Side-chain replacements in a nanobody against an anti-sigma factor antagonist

The target, an anti-sigma factor antagonist from Nocardiopsaceae: MANDAGFSVRERFRCSGATVVPVHGEIDLATADHLRDRLLRTARHRAHDCLVVDMSGLDFFDASGVRSLVAVHHELTRQGRHLALAEPAPVAARVIQALELESLFEVYPVVRMARAHADGRPVHHAPDTGCTVPGTS

The starting nanobody: QVQLQESGGGLVQAGGSLRLSCAASGYTGTFNIMAWYRQAPGKEREFVAAIDSDGDTAYADSVKGRFTISRDNAKNTVYLQMNSLKPEDTAVYYCAAQLPIRAPGRTYWGQGTQVTVSS

Co-folded model of the target and the binder:
Amino acid sequence: MANDAGFSVRERFRCSGATVVPVHGEIDLATADHLRDRLLRTARHRAHDCLVVDMSGLDFFDASGVRSLVAVHHELTRQGRHLALAEPAPVAARVIQALELESLFEVYPVVRMARAHADGRPVHHAPDTGCTVPGTS
Amino acid sequence: QVQLQESGGGLVQAGGSLRLSCAASGYTGTFNIMAWYRQAPGKEREFVAAIDSDGDTAYADSVKGRFTISRDNAKNTVYLQMNSLKPEDTAVYYCAAQLPIRAPGRTYWGQGTQVTVSS
Repeated sequence: MANDAGFSVRERFRCSGATVVPVHGEIDLATADHLRDRLLRTARHRAHDCLVVDMSGLDFFDASGVRSLVAVHHELTRQGRHLALAEPAPVAARVIQALELESLFEVYPVVRMARAHADGRPVHHAPDTGCTVPGTS
Repeated sequence: QVQLQESGGGLVQAGGSLRLSCAASGYTGTFNIMAWYRQAPGKEREFVAAIDSDGDTAYADSVKGRFTISRDNAKNTVYLQMNSLKPEDTAVYYCAAQLPIRAPGRTYWGQGTQVTVSS
């Protein structure tokens, strides 16, 4: 088992679905708290285990935005839920690389892959034809 | 320890083809995402192509129709077939592989392989 070498390859998150939140414009000291609150409110109102932040529309992103994402990450983790980042615009990609945020967040190159990927289970078991959840009766 | 090794880079004339390979070692499971990125001197690293464990693919607009990503899960290897190469494809190409959540450095990177496309 891998442990203090810095990762665990047997740990997988499980999502029954993903809520995608597109974020546009500038995230800086003046707007970062609003981003945090909006993401947390969205998470409270959705049944999905996973929240995906679509970063493709960002024009600016700095350390205050990072702190907001870390706060959301910690709160969702406390609830047994997951935060992922997807499709970072160049401005956000630079910050992600510079601060090594991939050590904390799952960062996906495109939103579609963040939505589709729920865990590391074998590929061949998607039982429905419209991503519908079977009834529980 | 996870290690990625790219191969297949080199010098090719415009209009030519190359196939890049990236073999992963030190992990016996299936990576969630395997991908190719590239970086030209003085520019930001940019996304090229990705393939997930289900075989679903995504491509940057600049390479669609010319590049094809594929993977062999039994070998933990990803490939990039690059056709109709252009001088602007000149870059160091990096392989990336993503492990499931809670692994420090959940995305692992190779050392890179140089692709140079001459006119």

The starting site centred on target residues Val107 to His117. Binder Ile33, Phe47, Ala50 and Ala58 covered a largely hydrophobic patch formed by target Tyr108, Pro109, Val110 and Met113, while binder Glu44 and Asp56 made salt bridges with target Arg94 and Arg112, respectively. Every structure and binding outcome here came from computation rather than experiment. Residues are numbered sequentially along each chain, not by an antibody scheme.

Step 1 was T107R in CDR3. The binder bearing it was predicted to engage the target less tightly than the parent sequence, the best design so far. Binder Thr107 had only grazed target Glu102. An arginine might have paired with that acid, but the variant could not be placed reliably, so no contacts explained the loss. Thr107 stayed.

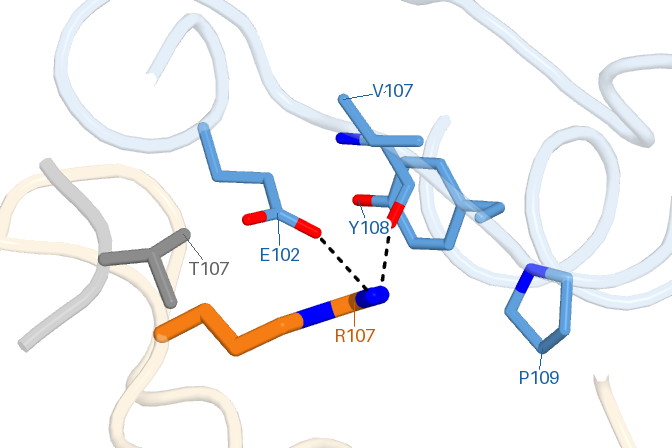
T107R near target Glu102, Val107, Tyr108 and Pro109, with the old side chain gray, the new one orange and target residues blue. In every panel, a dashed line is a polar contact in that particular model; only those that persist from model to model count as bonds in the text.

Step 2 combined S53M in CDR2 with Q98Y and P100Y in CDR3. With these adopted, the target was expected to be held more tightly. Binder position 98 traded a hydrogen bond to the target Val107 backbone for packing against target Pro109. Binder Pro100 had rested on target Arg12, whereas Tyr100, in a shifted pose, met target Glu106, Tyr108 and His117. Neither residue at binder position 53 made a lasting contact. Aromatic side chains plausibly suited this ring-rich surface, though the step isolated none of the replacements. All three were carried forward.

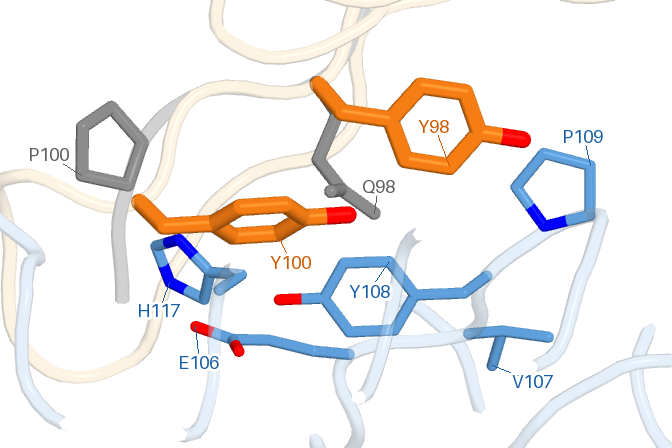
P100Y and Q98Y, with the old binder overlaid on the new pose, beside target Glu106, Val107, Tyr108, Pro109 and His117.

Step 3 made the CDR3 variant R102G, which was predicted to show stronger binding than the parent sequence. Binder Arg102 had no stable partner, and Gly102 only brushed target Arg12. As the pose adjusted, binder Pro104 settled against target Ser103, and binder Gly105 lost its backbone hydrogen bond to target Glu106. The benefit was probably indirect, with glycine letting the loop sit differently. R102G was kept.

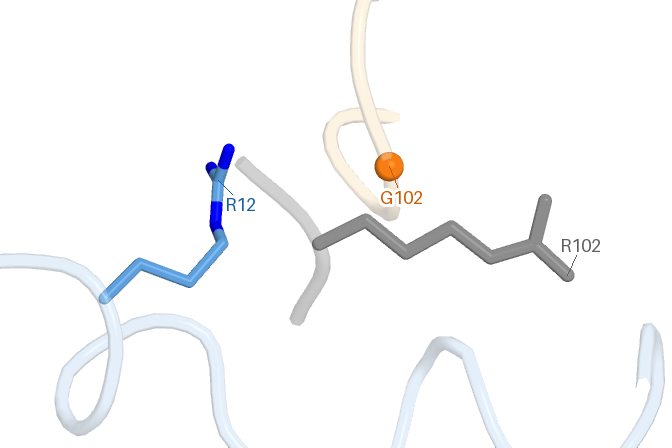
R102G beside target Arg12.

Step 4 introduced Y100P, I101R and P104G in CDR3. In their presence, modelled binding appeared greatly diminished. Binder Tyr100 had been packing against target Glu106, Tyr108 and His117 and hydrogen bonding to the Val107 backbone, while proline scarcely reached His117. Binder position 101, previously unengaged, gained a hydrogen bond to target His82 and a salt bridge with target Glu106, but the shifted pose cost binder Ile33 its contact with target Pro109. The new polar contacts apparently could not replace what was lost, and the set was dropped.

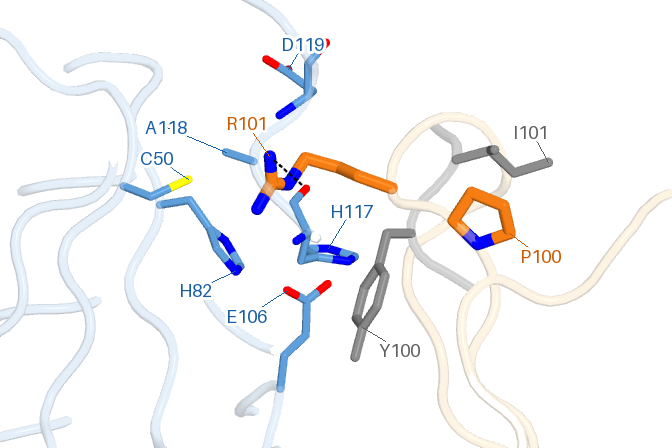
I101R and Y100P, with the old binder overlaid on the new pose, near target His82, Glu106 and His117.

Step 5 was Y100F alone. The binder bearing it was computed to engage the target less tightly than the parent sequence. Phenylalanine still lay against target Glu106, Val107 and Tyr108, but the hydrogen bond to the Val107 backbone and the His117 contact were gone, and binder Asp52 left target Met113. Since the two side chains differ only by a hydroxyl, that group likely helped anchor the ring. Tyr100 stayed.

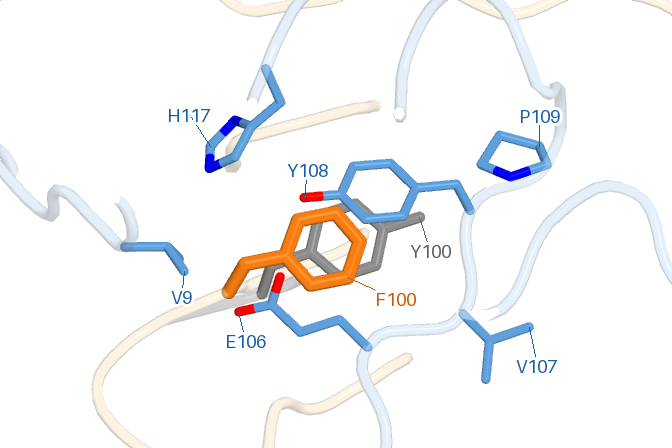
Y100F among target Val9, Glu106, Val107, Tyr108, Pro109 and His117.

Step 6, Y98Q, restored the starting residue. Were it adopted, the prediction was that the target would be held more weakly. Binder Tyr98 had leaned on target Pro109, while glutamine only skimmed target Glu106 and Val107. Binder Tyr100 also lost its hydrogen bond to target Val107 and its packing with target Tyr108. Aromatic rings pack well against proline, and this one seemed to position its neighbour too, so Tyr98 was retained.

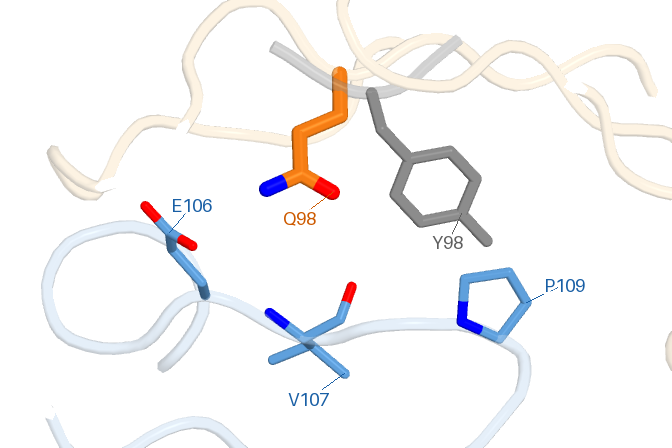
Y98Q beside target Glu106, Val107 and Pro109.

Step 7 made the CDR2 variant A58E, with predicted binding about on par with the parent sequence. Glutamate preserved the alanine's contact with target Val110 and added a salt bridge to target Arg112. Surface ion pairs often barely repay the cost of shedding water, which may be why this one brought no clear gain. Ala58 stayed.

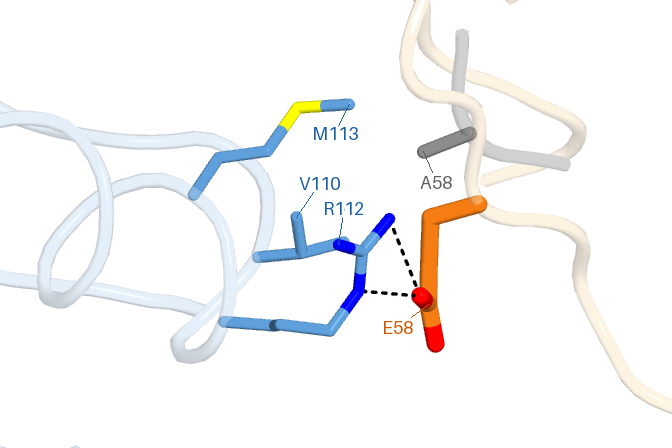
A58E beside target Val110, Arg112 and Met113.

Step 8 changed all three CDRs with I33L, T57W and T107Y. In their presence, computed binding appeared sharply diminished. In the parent sequence, Ile33 touched target Tyr108, Pro109 and Met113, Thr57 hydrogen bonded through its backbone to target Arg112, and Thr107 by now hydrogen bonded to target Glu102. The variant had no dependable bound arrangement, so the damage could not be assigned to any one replacement. None was kept.

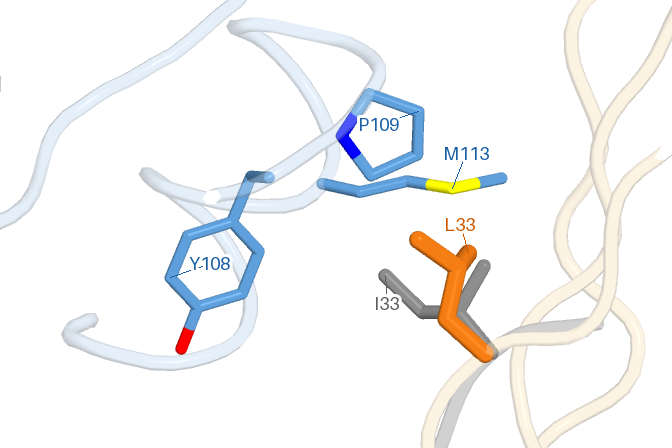
I33L, with the variant overlaid on the earlier pose, against target Tyr108, Pro109 and Met113.

Step 9 joined T57N in CDR2 with Y100N and R106W in CDR3. This binder was predicted to engage the target less tightly than the parent sequence. Binder Asn57 kept the backbone hydrogen bond to target Arg112, and binder position 106 still lacked a steady partner. Binder Asn100 hydrogen bonded to target Tyr108 but gave up the tyrosine's packing and its bond to target Val107. That seemed the likeliest cause, although binder Pro104 also left target Ser103. The set was discarded.

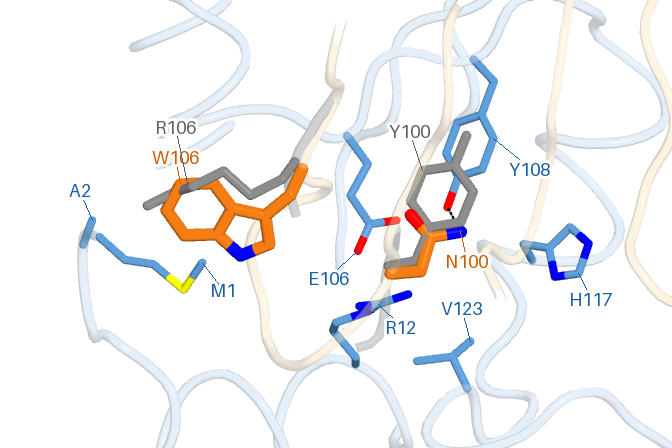
Y100N and R106W, with the old binder overlaid on the new pose, near target Arg12, Glu106, Tyr108 and His117.

Step 10 was A50S in CDR2. With it adopted, the target was expected to be held far more weakly. The methyl group of binder Ala50 had sat against target Met113, and the serine variant yielded no trustworthy complex. A hydroxyl may have been costly to bury against that nonpolar side chain. Ala50 stayed.

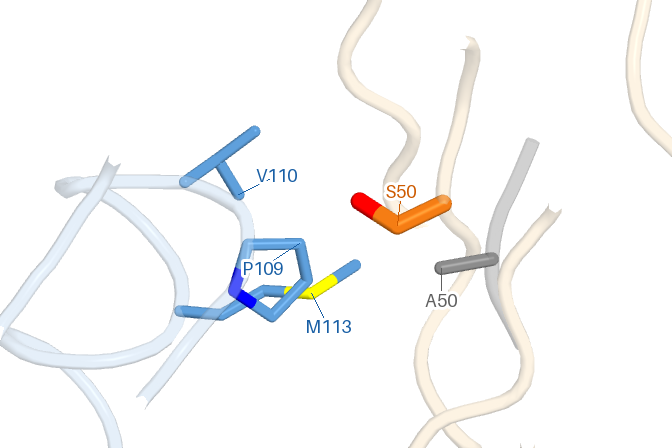
A50S near target Pro109, Val110 and Met113.

Step 11 combined A50W and D56E in CDR2 with Y98W in CDR3. The variant was predicted to show much weaker binding than the parent sequence. Binder Ala50 and Tyr98 had packed against target Met113 and Pro109, respectively, while binder Asp56 by then only grazed target Arg112 and Met113. The tryptophans may have overcrowded the patch, but without a reliable pose that remained a guess. All three were dropped.

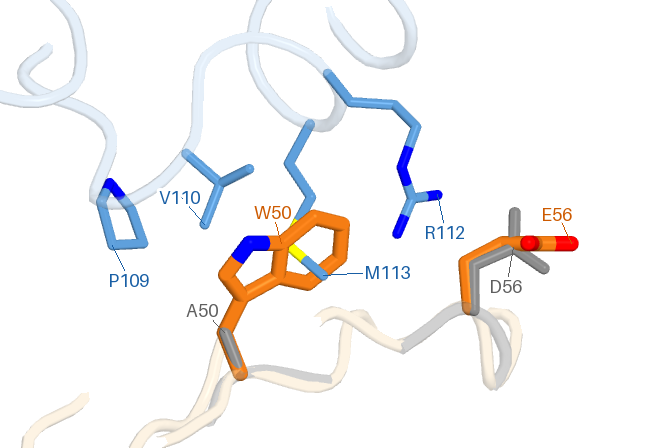
A50W and D56E, with the variant overlaid on the earlier pose, near target Pro109, Val110, Arg112 and Met113.

Step 12 was I33V in CDR1. In its presence, modelled binding appeared greatly diminished. Valine, one carbon smaller, still reached target Tyr108 and Met113 but no longer Pro109. The pose moved, and the hydrogen bond to the target Val107 backbone passed from binder Tyr100 to binder Tyr98, with Tyr100 bonding to target Tyr108 instead. Isoleucine's exact shape apparently helped set how both tyrosines met the target, and it was retained.

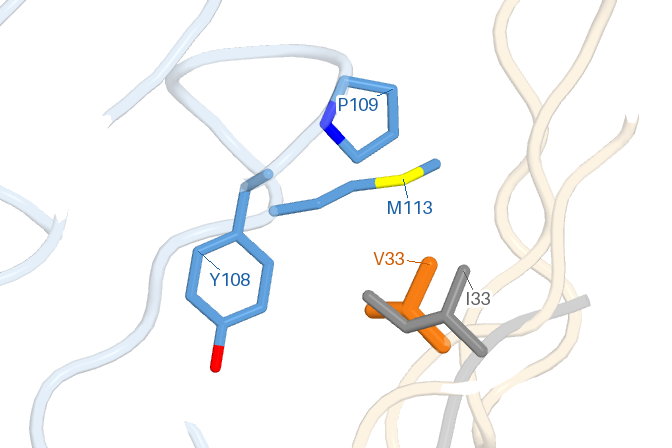
I33V against target Tyr108, Pro109 and Met113.

Step 13 put I101Y, P104L and T107A into CDR3. The binder bearing them was predicted to engage the target far less tightly than the parent sequence. Binder Ile101 had no regular contact, Pro104 rested on target Ser103, and Thr107 hydrogen bonded to target Glu102. An alanine side chain cannot make that bond, but the variant's position was too uncertain to single out a cause. The parent sequence stood.

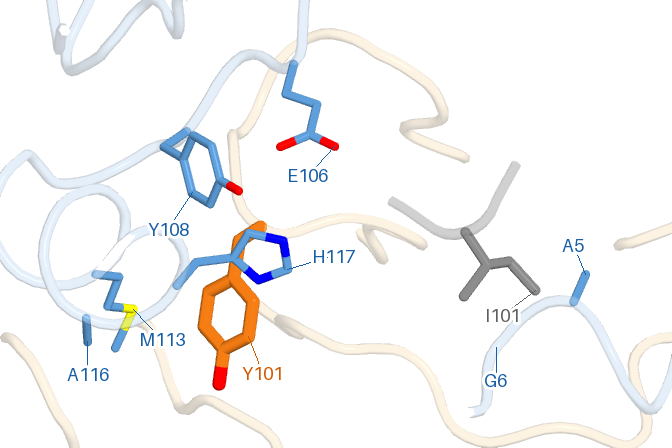
I101Y, with the variant overlaid on the earlier pose, near target Glu106, Tyr108, Met113 and His117.

Step 14 paired A50Y in CDR2 with Y100I and R106N in CDR3. Were they adopted, the target would be held much more weakly, according to the prediction. No credible complex emerged. Binder Arg106 had no steady contact to lose, so suspicion fell on added bulk facing target Met113 and on removal of the binder's Tyr100 ring and hydroxyl, though neither was isolated here. None was carried forward.

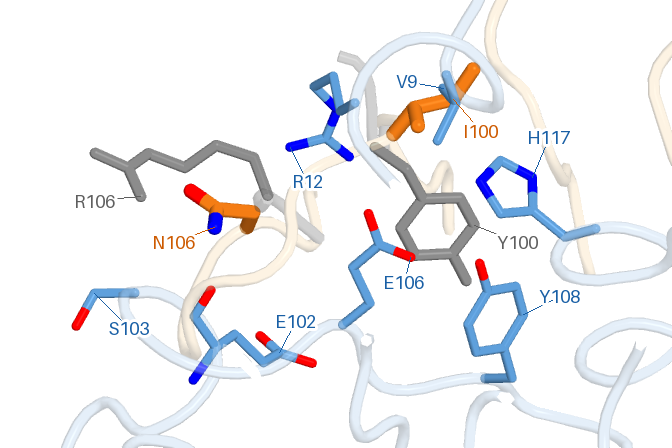
Y100I and R106N, with the variant overlaid on the earlier pose, near target Glu102, Glu106, Tyr108 and His117.

Step 15 was P104G alone in CDR3, and the variant was predicted to show far stronger binding than the parent sequence. Binder Pro104 had packed against target Ser103, whereas glycine lay lightly along target Glu102 to Glu106. The gains came elsewhere as the pose shifted: binder Gly102 formed a backbone-to-backbone hydrogen bond with target Val9, binder Tyr100 reached target Arg10, and binder Asp52 hydrogen bonded to target His117. Removing the rigid proline probably freed the loop to fit. The same replacement had been part of step 4, where its companions presumably masked the benefit. P104G was kept.

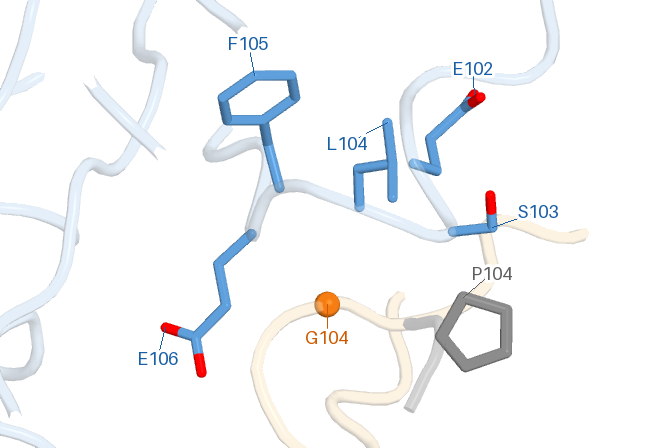
P104G, with the old binder overlaid on the new pose, along target Glu102, Ser103, Leu104, Phe105 and Glu106.

The best design overall carried S53M, Q98Y, P100Y, R102G and P104G. It had a confidently modelled interface and was predicted to bind far better than the starting nanobody.

Its sequence: QVQLQESGGGLVQAGGSLRLSCAASGYTGTFNIMAWYRQAPGKEREFVAAIDMDGDTAYADSVKGRFTISRDNAKNTVYLQMNSLKPEDTAVYYCAAYLYIGAGGRTYWGQGTQVTVSS

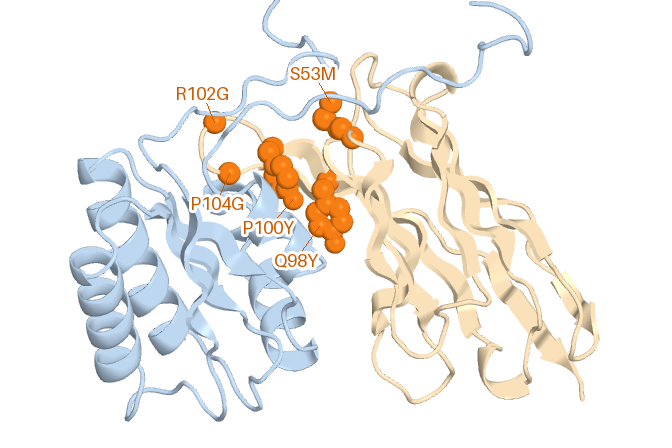
The final complex, with the target pale blue, the binder pale orange and side chains that differ from the start as orange spheres.

For this target, the predictions favored closely fitted nonpolar side chains over its Tyr108, Pro109, Val110 and Met113 patch. On the binder, that meant isoleucine at 33 and alanine at 50, where even conservative replacements were costly, alongside Phe47, which was never varied. They favored tyrosine at binder position 98 against target Pro109, and tyrosine at 100 for both ring packing and a hydrogen bond to the target Val107 backbone. Glycines at binder positions 102 and 104 were preferred, probably because they let the CDR3 backbone hydrogen bond with target Val9, Glu11 and Glu102. The predictions argued against shortening binder Ile33, making position 50 polar, giving up either tyrosine or putting arginine in place of Thr107, and less directly against bulk at 50. An extra salt bridge to target Arg112 offered no clear predicted advantage.